# Designing a nanobody against a Flavobacterium thioredoxin domain-containing protein

The target is a thioredoxin domain-containing protein from Flavobacterium.

Target sequence: MIKLIWLFLLFFNSALFSQEHLRVNRQAPKINITDWIANIPADKNLENKYIVLEFWATWCKVCLESLIHLNNIQEKFNLKNLYFISITDEKVHDVKRILKKVNFKSIVVSDQKKLTQIAFGNKSGNMQLPITILIDNNGVLKWVGVPSLLTEQIIQDLVANKLAPYSMYDKHN

Starting nanobody: QVQLVESGGGLVQAGGSLRLSCAASGFIPISAIPYWYRQAPGKEREWVAAIYEFLGWAEYADSVKGRFTISRDNAKNTVYLQMNSLKPEDTAVYYCYVKGPRDYWGQGTQVTVSA

The two are predicted to dock like this:
């Protein structure tokens, strides 16, 4: 067991990092979307966009409570190349039902195939929600945290290409 | 592993009432979302009701609104569907479904409403 761990460290390839947390300052995994549900943009091409990606679920109380803060941040920005995307793995009807009660300003999507959450490190479905991820316009993952850590200044630094890489989980580098 | 077991189905005359129960065999977090679904013969399974306890809110399909009430008893680890003013078109197998970090389906209970 220990010898196999040392051999994997020698390879340290991104393809073999399925057990590690998200890696900042590297190409972000592909965002797969099976369903566009609310606030759907005319341009669905995510290439060359700054992306604020929020993983959430209808059963996640903290996710829903965070919407006021996330919406207030988003309202400060009106850039065609900045997308706020809230992604779940749930059925469209379940998402639309809760949208009668809660207000998202972000683009609301689902990946019912779970490819996105798996690629972003949730292989077991036990991801602690919410998770906020910032991706720059070159597709580089710059920031990993939670909504309560997100500020207007952080988004301003992202879109100015000045955001230093950060992960709240980065005690494993 | 959580198992959901529905009970309280049966034969009832139109205009009558039934109360369905969905008992869970294991812990279900308060944030999890209980649902009722139903499936009539030859039709697709359709949503009936959901309860979002942490929002203080329940929602119903238009076809049952005002007649059915979903509720949850956390002490008994049980979800209920009170069905009043039953119609023949309410005849179906009723399924309990709980959505959380994991999804759980019950086996179903038959409700038959005679004219």
């Amino acid at each position: 067991m220990i010898k196999l761990i040392w051999l994997f460290l020698l390879f340290f390839n991104s393809a073999l990092f399925s057990q590690e947390h998200l890696r900042v300052n590297r190409q972000a995994p592909k965002i797969n979307i099976t369903d566009w549900i609310a606030n759907i943009p005319a341009d669905k091409n995510l290439e060359n966009k700054y992306i604020v990606l929020e993983f959430w679920a209808t059963w996640c109380k903290v996710c829903l409570e965070s919407l006021i803060h996330l919406n207030n941040i988003q309202e400060k920005f009106n850039l065609k190349n900045l997308y706020f995307i809230s992604i779940t793995d749930e059925k469209v009807h379940d998402v639309k039902r809760i949208l009668k009660k809660v207000n998202f300003k972000s683009i609301v999507v689902s990946d019912q195939k779970k490819l996105t959450q798996i690629a972003f490190g949730n292989k077991s479905g036990n991801m602690q929600l919410p998770i906020t991820i910032l991706i720059d316009n070159n597709g580089v993952l710059k920031w990993v945290g939670v909504p309560s850590l997100l500020t207007e200044q952080i988004i301003q630094d992202l879109v100015a290409n000045k955001l230093a890489p950060y992960s709240m989980y980065d005690k494993h580098n | 592993q959580v198992q959901l077991v529905e009970s309280g189905g049966g034969l009832v005359q139109a205009g009558g009432s039934l109360r369905l129960s969905c008992a869970a065999s294991g812990f279900i977090p308060i944030s999890a979302i209980p649902y009722w679904y139903r499936q009539a013969p030859g039709k697709e399974r359709e949503w009936v009701a959901a309860i979002y306890e942490f929002l203080g809110w329940a929602e119903y399909a238009d076809s049952v609104k005002g007649r059915f009430t979903i509720s949850r008893d956390n002490a008994k680890n049980t979800v209920y569907l009170q069905m009043n003013s039953l119609k023949p078109e309410d005849t179906a197998v009723y399924y309990c479904y709980v959505k959380g970090p994991r999804d759980y389906w019950g086996q179903g209970t038959q409700v038959t409403v005679s004219a």

All structures and binding outcomes described here are computed predictions, and none has been measured.

## The loops around target Trp59

The first design carries Gly100Leu in CDR3, and predicted binding is much weaker than for the starting nanobody. The backbone of binder Gly100 hydrogen-bonds to target Trp59, whereas the leucine variant cannot be placed on the target with confidence. Glycine has no side chain and allows unusual backbone angles, so the loop probably needs its small size or its flexibility to make this approach. The starting sequence remains the running best.

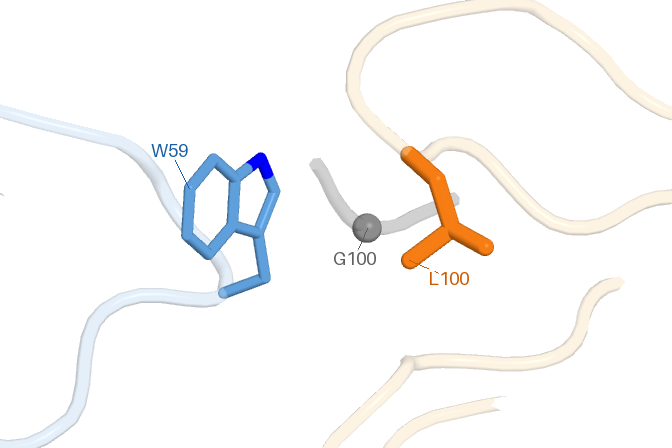
Gly100Leu laid onto the earlier design's pose beside target Trp59, with the old residue in gray, the new side chain in orange and the target in blue. Here and below, any dashes link polar atoms that lie close in one sampled model; the discussion ignores those that don't recur across predictions.

Ile33Asn in CDR1 and Pro101Trp in CDR3 come together, and computed binding goes up. Both original residues rest against target Trp59. Binder Asn33 keeps that contact and adds a hydrogen bond to target Thr58, while the broad ring of binder Trp101 extends from target Trp59 to Gln117, Met127 and Leu129.

Elsewhere, binder Tyr37 gains a hydrogen bond to target Asp94, and binder Tyr52 bonds to that residue's backbone and meets target Thr58. In exchange, binder Trp57, Glu59 and Lys99 lose touch with target Arg97, Lys100 and Trp59, respectively. This design alone cannot divide the credit between the mutations, and both enter the running best.

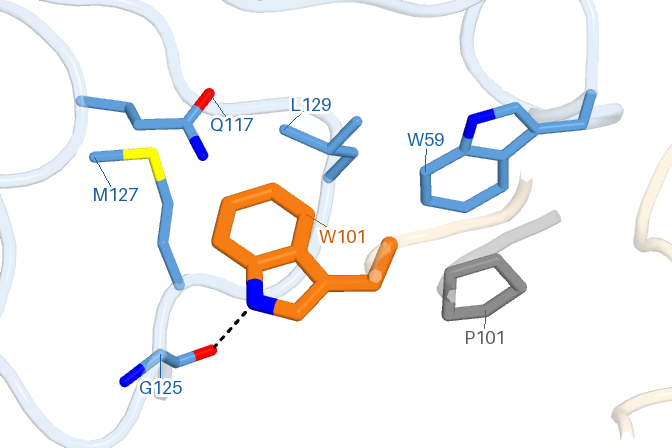
Pro101Trp with target Trp59, Gln117, Gly125, Met127 and Leu129.

Phe54His, in CDR2, is predicted to be beneficial. In the running best, the phenylalanine lies against target Lys61. Histidine keeps this contact, reaches target Trp59 and Cys60, and hydrogen-bonds to the Trp59 backbone. Its advantage is probably that it remains a flat ring while offering a polar nitrogen to the main chain. Binder Leu55 also picks up target Lys101, binder Trp57 returns to target Arg97, and the salt bridge from binder Glu59 to target Lys100 re-forms. His54 is carried forward.

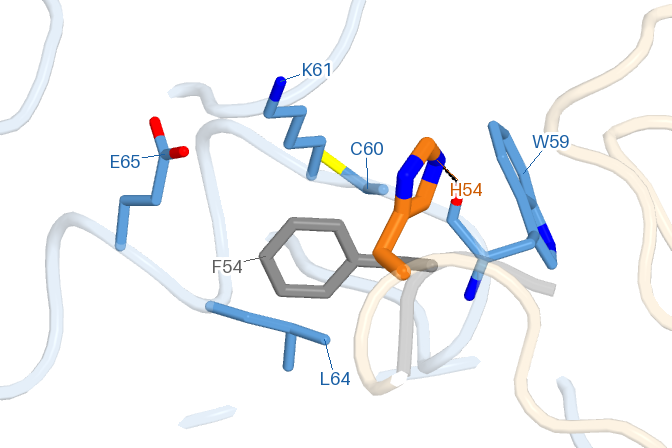
Phe54His with target Trp59, Cys60, Lys61, Leu64 and Glu65.

With His54Lys at the same position, computed binding goes down sharply. No reliable arrangement of the complex emerges to replace the one in which histidine lies along target Trp59, Cys60 and Lys61. Lysine lacks the ring that phenylalanine and histidine share, and it would bring a positive charge close to target Lys61. Either could explain the loss, and histidine stays.

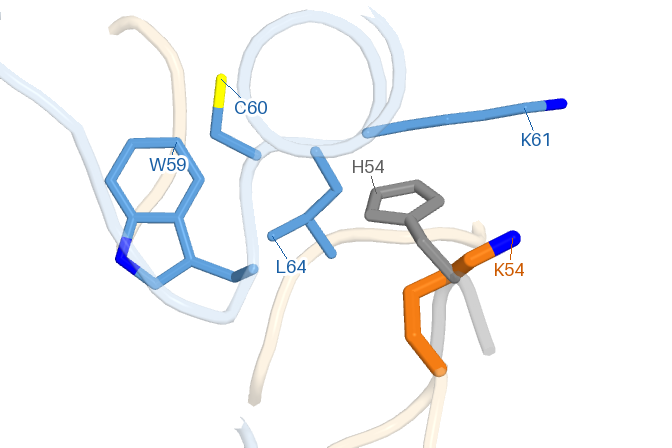
His54Lys with target Trp59, Cys60, Lys61 and Leu64.

Back in CDR1, Asn33Asp is predicted to be strongly deleterious. Binder Asn33 hydrogen-bonds to target Thr58 and leans on target Trp59, but with aspartate the docking becomes uncertain. The shapes are nearly identical, so chemistry is the likely cause: aspartate is charged, and its side chain cannot donate a hydrogen bond. Since isoleucine also sits here in the starting complex, the cost of burying a charge may matter more than the lost donor. Asn33 is retained.

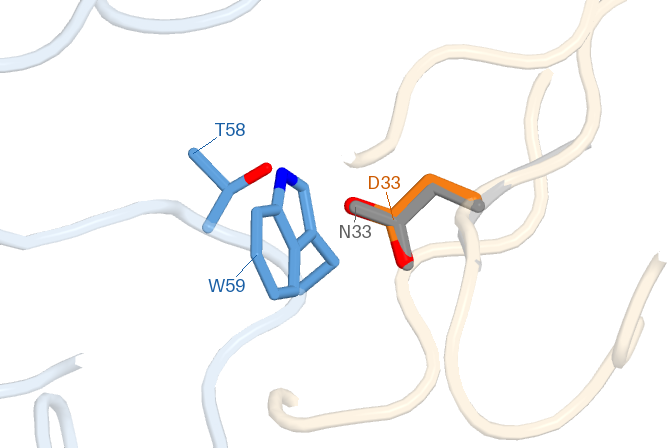
Asn33Asp superimposed on the earlier design's pose, with target Thr58 and Trp59.

## Along CDR3

The next design carries Lys99Val, and predicted binding is far weaker. Binder Lys99 forms a salt bridge with target Asp89 and lies against target Glu90, although it also comes near the like charge of target Lys114. The valine variant has no dependable binding geometry. A short, neutral side chain presumably cannot serve this acidic patch, and any relief from repulsion seems too small to compensate. The running best keeps its lysine.

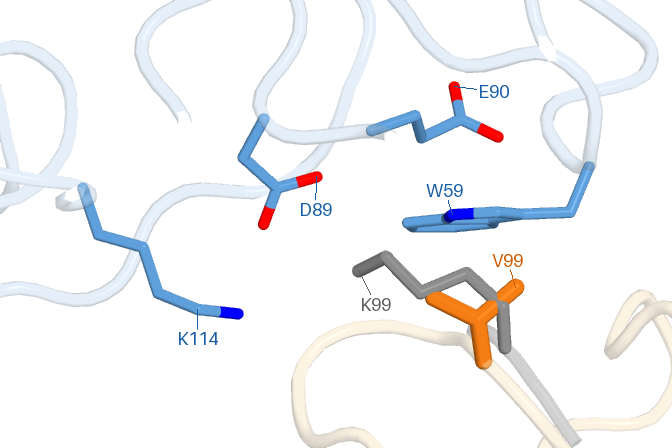
Lys99Val laid onto the earlier design's pose, with target Trp59, Asp89, Glu90 and Lys114.

Tyr97Trp, at the base of the loop, sends computed binding steeply down. Binder Tyr97 rests against target Lys91, and with tryptophan the nanobody's position on the target is unresolved. Aromatic character alone is apparently not enough. The larger ring may crowd the interface or disturb the loop, though there are no trustworthy new contacts to confirm this. Tyr97 stays.

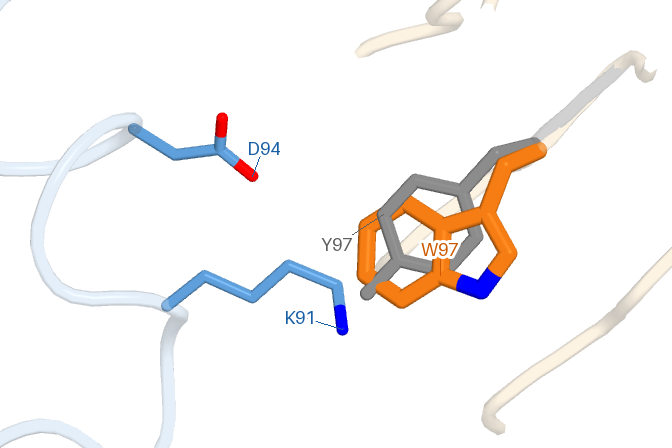
Tyr97Trp overlaid on the earlier design's pose, with target Lys91 and Asp94.

For Trp101Leu, predicted binding is weaker. In the running best, binder Trp101 spreads over target Trp59, Asn126, Met127 and Leu129 and hydrogen-bonds to Asn126. Leucine retains only the Trp59 contact. It is hydrophobic too, but it has neither the reach of the indole nor its NH group. This suggests that tryptophan contributes in its own right, and it is kept.

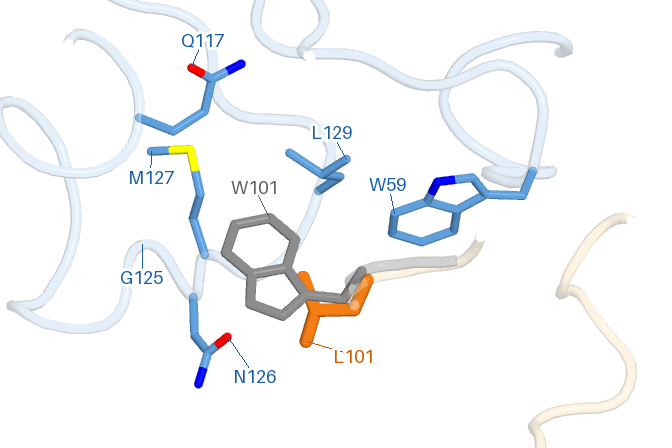
Trp101Leu with target Trp59, Gln117, Gly125, Asn126, Met127 and Leu129.

## The interface rim and binder position 54

Ile30Asp, in CDR1, gives stronger predicted binding. Neither the isoleucine nor the aspartate makes a lasting contact with the target, so the contacts do not explain the gain. A charged residue may suit this part of the loop better than a hydrophobic one, but that is conjecture. Asp30 joins the running best.

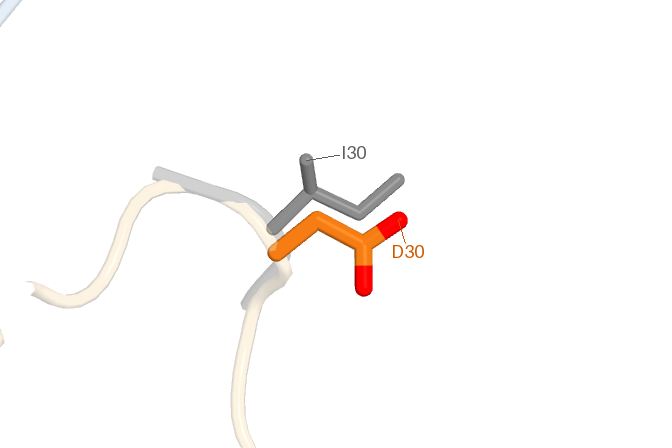
Ile30Asp, with no target residue near enough to be drawn.

His54Lys now appears on the Asp30 background and is predicted to be strongly deleterious. Histidine here still bonds to the backbone of target Trp59 and touches target Trp59, Cys60 and Lys61, while lysine again leaves the complex poorly defined. The repeat supports the idea that a flexible, positive side chain is a poor neighbor for target Lys61. His54 remains.

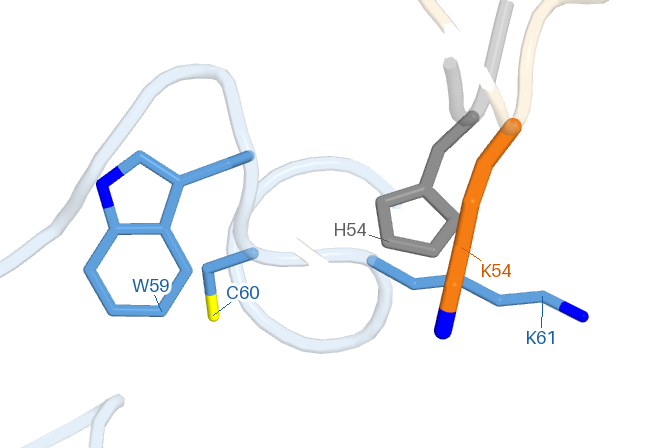
His54Lys laid onto the earlier design's pose, with target Trp59, Cys60 and Lys61.

Ile28Leu and Ala32Asp are made together in CDR1, and computed binding goes down a long way. Binder Ile28 has no persistent target contact and binder Ala32 only grazes target Trp59, yet the double mutant finds no convincing placement. A carboxylate beside that tryptophan could be costly, or either mutation could reshape the loop. Their effects cannot be separated, and neither is kept.

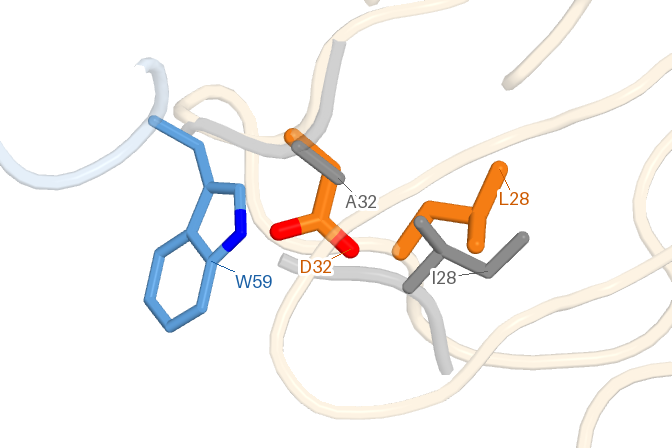
Ala32Asp and Ile28Leu with target Trp59.

Asp103Ser, near the end of CDR3, is predicted to be beneficial. Binder Asp103 has mixed surroundings, forming a salt bridge with target Lys114 while sitting close to the negative charge of target Asp89. Serine makes no consistent target contact, so removing the repulsion plausibly outweighs losing the bridge. CDR2 adjusts as well: binder His54 gains target Leu64 as binder Leu55 leaves it, and His54 gives up both target Cys60 and its hydrogen bond to the target Trp59 backbone. Ser103 is carried forward.

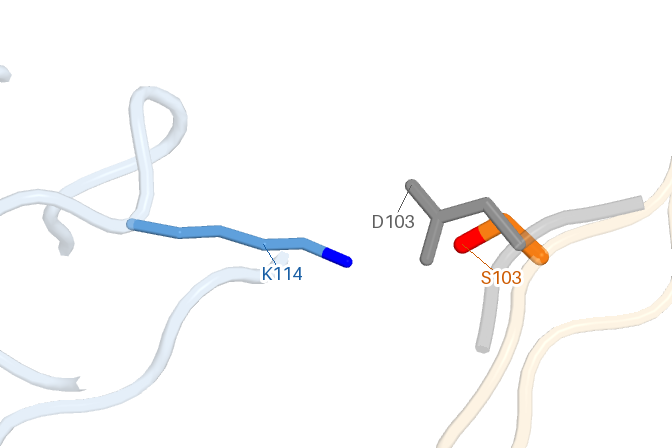
Asp103Ser with target Lys114.

## Facing the target helix from Asp94 to Lys101

With Tyr35Glu in CDR1, predicted binding is much weaker. The ring of binder Tyr35 lies against target Asp94, and the glutamate variant cannot be docked reliably. The likely problem is that an aromatic surface disappears while a negative charge arrives beside an acidic target residue. The running best is unchanged.

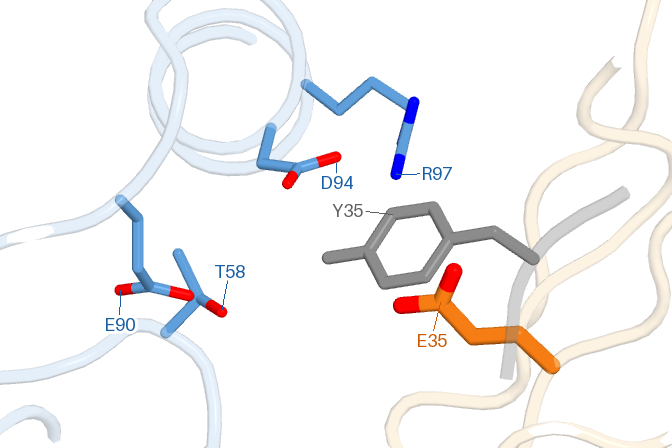
Tyr35Glu with target Thr58, Glu90, Asp94 and Arg97.

Trp57Leu, in CDR2, brings computed binding far down. Binder Trp57 covers target Arg97, Lys100 and Lys101, whose long, positively charged side chains suit a broad aromatic face. Leucine reaches only Lys101. Binder Tyr37 also loses its hydrogen bond to target Asp94, and binder Tyr52 leaves target Thr58 and shifts its bond from the backbone of Asp94 to the side chain. Binder His54 gains hydrogen bonds to the backbone of target Trp59 and Lys61, but these apparently do not make up for the lost packing. Trp57 stays.

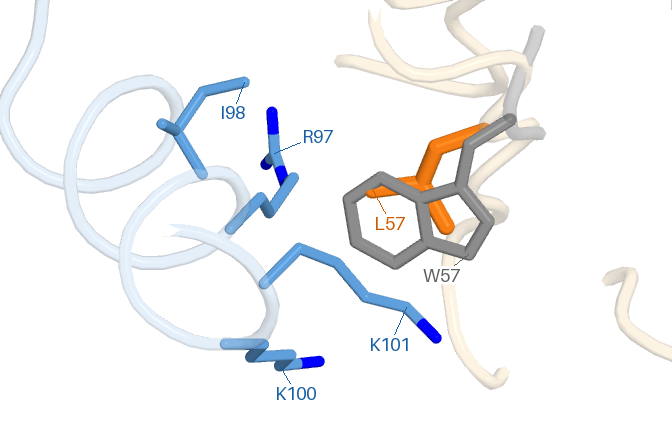
Trp57Leu with target Arg97, Ile98, Lys100 and Lys101.

The nearby mutation Leu55Glu is predicted to be highly deleterious. Binder Leu55 nestles against target Ile98, Lys101 and Val102. Glutamate might be expected to pair with the lysine, but it holds no stable target contact, which suggests that this patch acts mainly as a hydrophobic surface. Binder Trp57 moves from target Arg97 to Ile98, and binder Glu59 loses its salt bridge to target Lys100. Although binder Trp101 gains packing and a backbone hydrogen bond with target Lys114, the mutation is not kept.

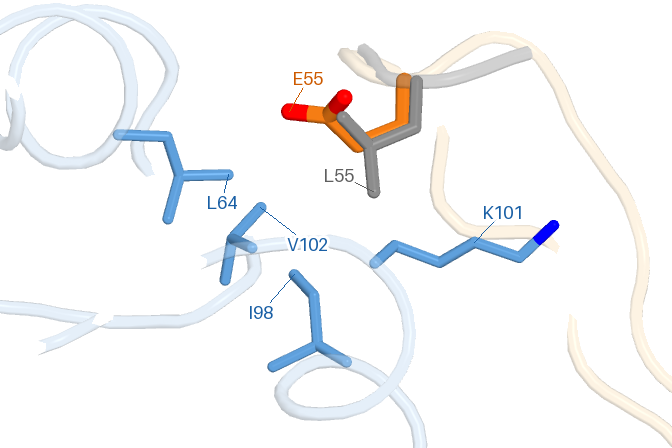
Leu55Glu with target Leu64, Ile98, Lys101 and Val102.

Pro29Asp in CDR1 is paired with Trp57Leu in CDR2, and predicted binding is far weaker. Binder position 29 has no sustained target contact as either residue. Binder Leu57 again keeps target Lys101 while losing Arg97 and Lys100, and binder Tyr37 and Tyr52 change contacts just as they do with Trp57Leu alone. Binder Lys99 gains a contact with target Trp59. Losing the tryptophan is probably enough to account for the result, with no sign of rescue by Asp29, and neither mutation is retained.

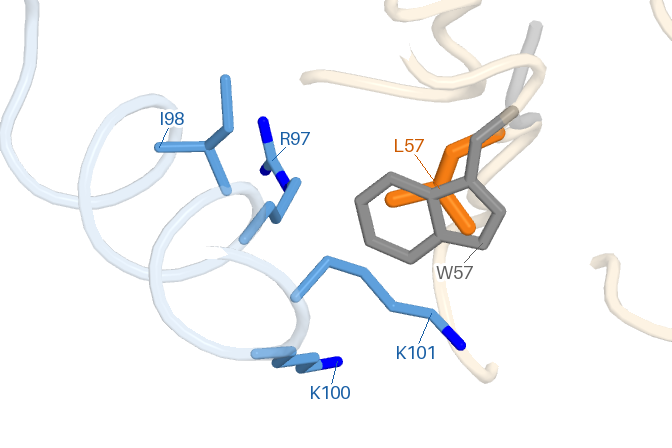
Trp57Leu in the double mutant, with target Arg97, Ile98, Lys100 and Lys101.

## The whole interface

The best design overall carries Ile30Asp, Ile33Asn, Phe54His, Pro101Trp and Asp103Ser. Its predicted binding is much stronger than that of the starting nanobody, and its interface is modelled with confidence.

Final sequence: QVQLVESGGGLVQAGGSLRLSCAASGFIPDSANPYWYRQAPGKEREWVAAIYEHLGWAEYADSVKGRFTISRDNAKNTVYLQMNSLKPEDTAVYYCYVKGWRSYWGQGTQVTVSA

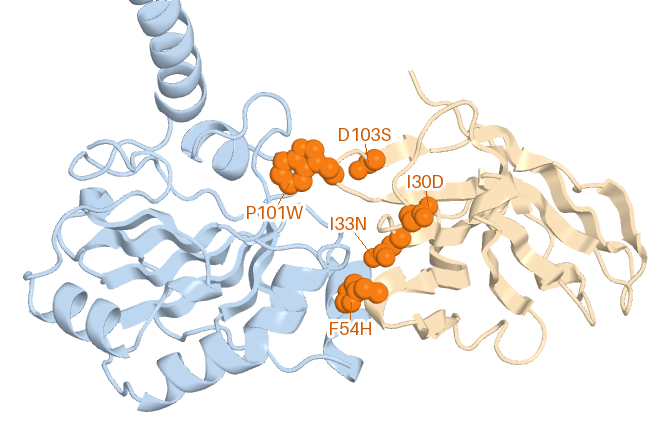
The final complex, with the target in pale blue, the binder in pale orange and the side chains that differ from the start as orange spheres.

Around target Trp59, the predictions favor close-fitting, uncharged binder residues. Glycine at 100 lets the backbone approach, asparagine at 33 bonds to target Thr58, and tryptophan at 101 reaches across to target Met127 and Leu129. At binder position 54, beside target Lys61 and Leu64, histidine is preferred to phenylalanine, although its hydrogen bond to the target backbone does not persist in the final model.

Along the target helix, they favor aromatic and hydrophobic packing: binder Trp57 across target Arg97, Lys100 and Lys101, binder Leu55 against target Ile98 and Val102, and binder Tyr35 against target Asp94. Binder Tyr37, Trp47, Tyr52 and Glu59 add hydrogen bonds, packing and a salt bridge here, though none is tested by mutation. Facing the target loop from Asp89 to Lys91, the preferred binder residues are tyrosine at 97, a positive lysine at 99 and a neutral serine at 103. Aspartate at binder position 30 also helps, for reasons the contacts do not reveal.

The predictions disfavor smaller side chains in place of binder Trp57, Lys99 or Trp101, and added bulk at binder positions 97 and 100. They also argue against lysine at binder position 54 and acidic residues at 33, 35 and 55, even where a nearby target lysine seems to offer a partner.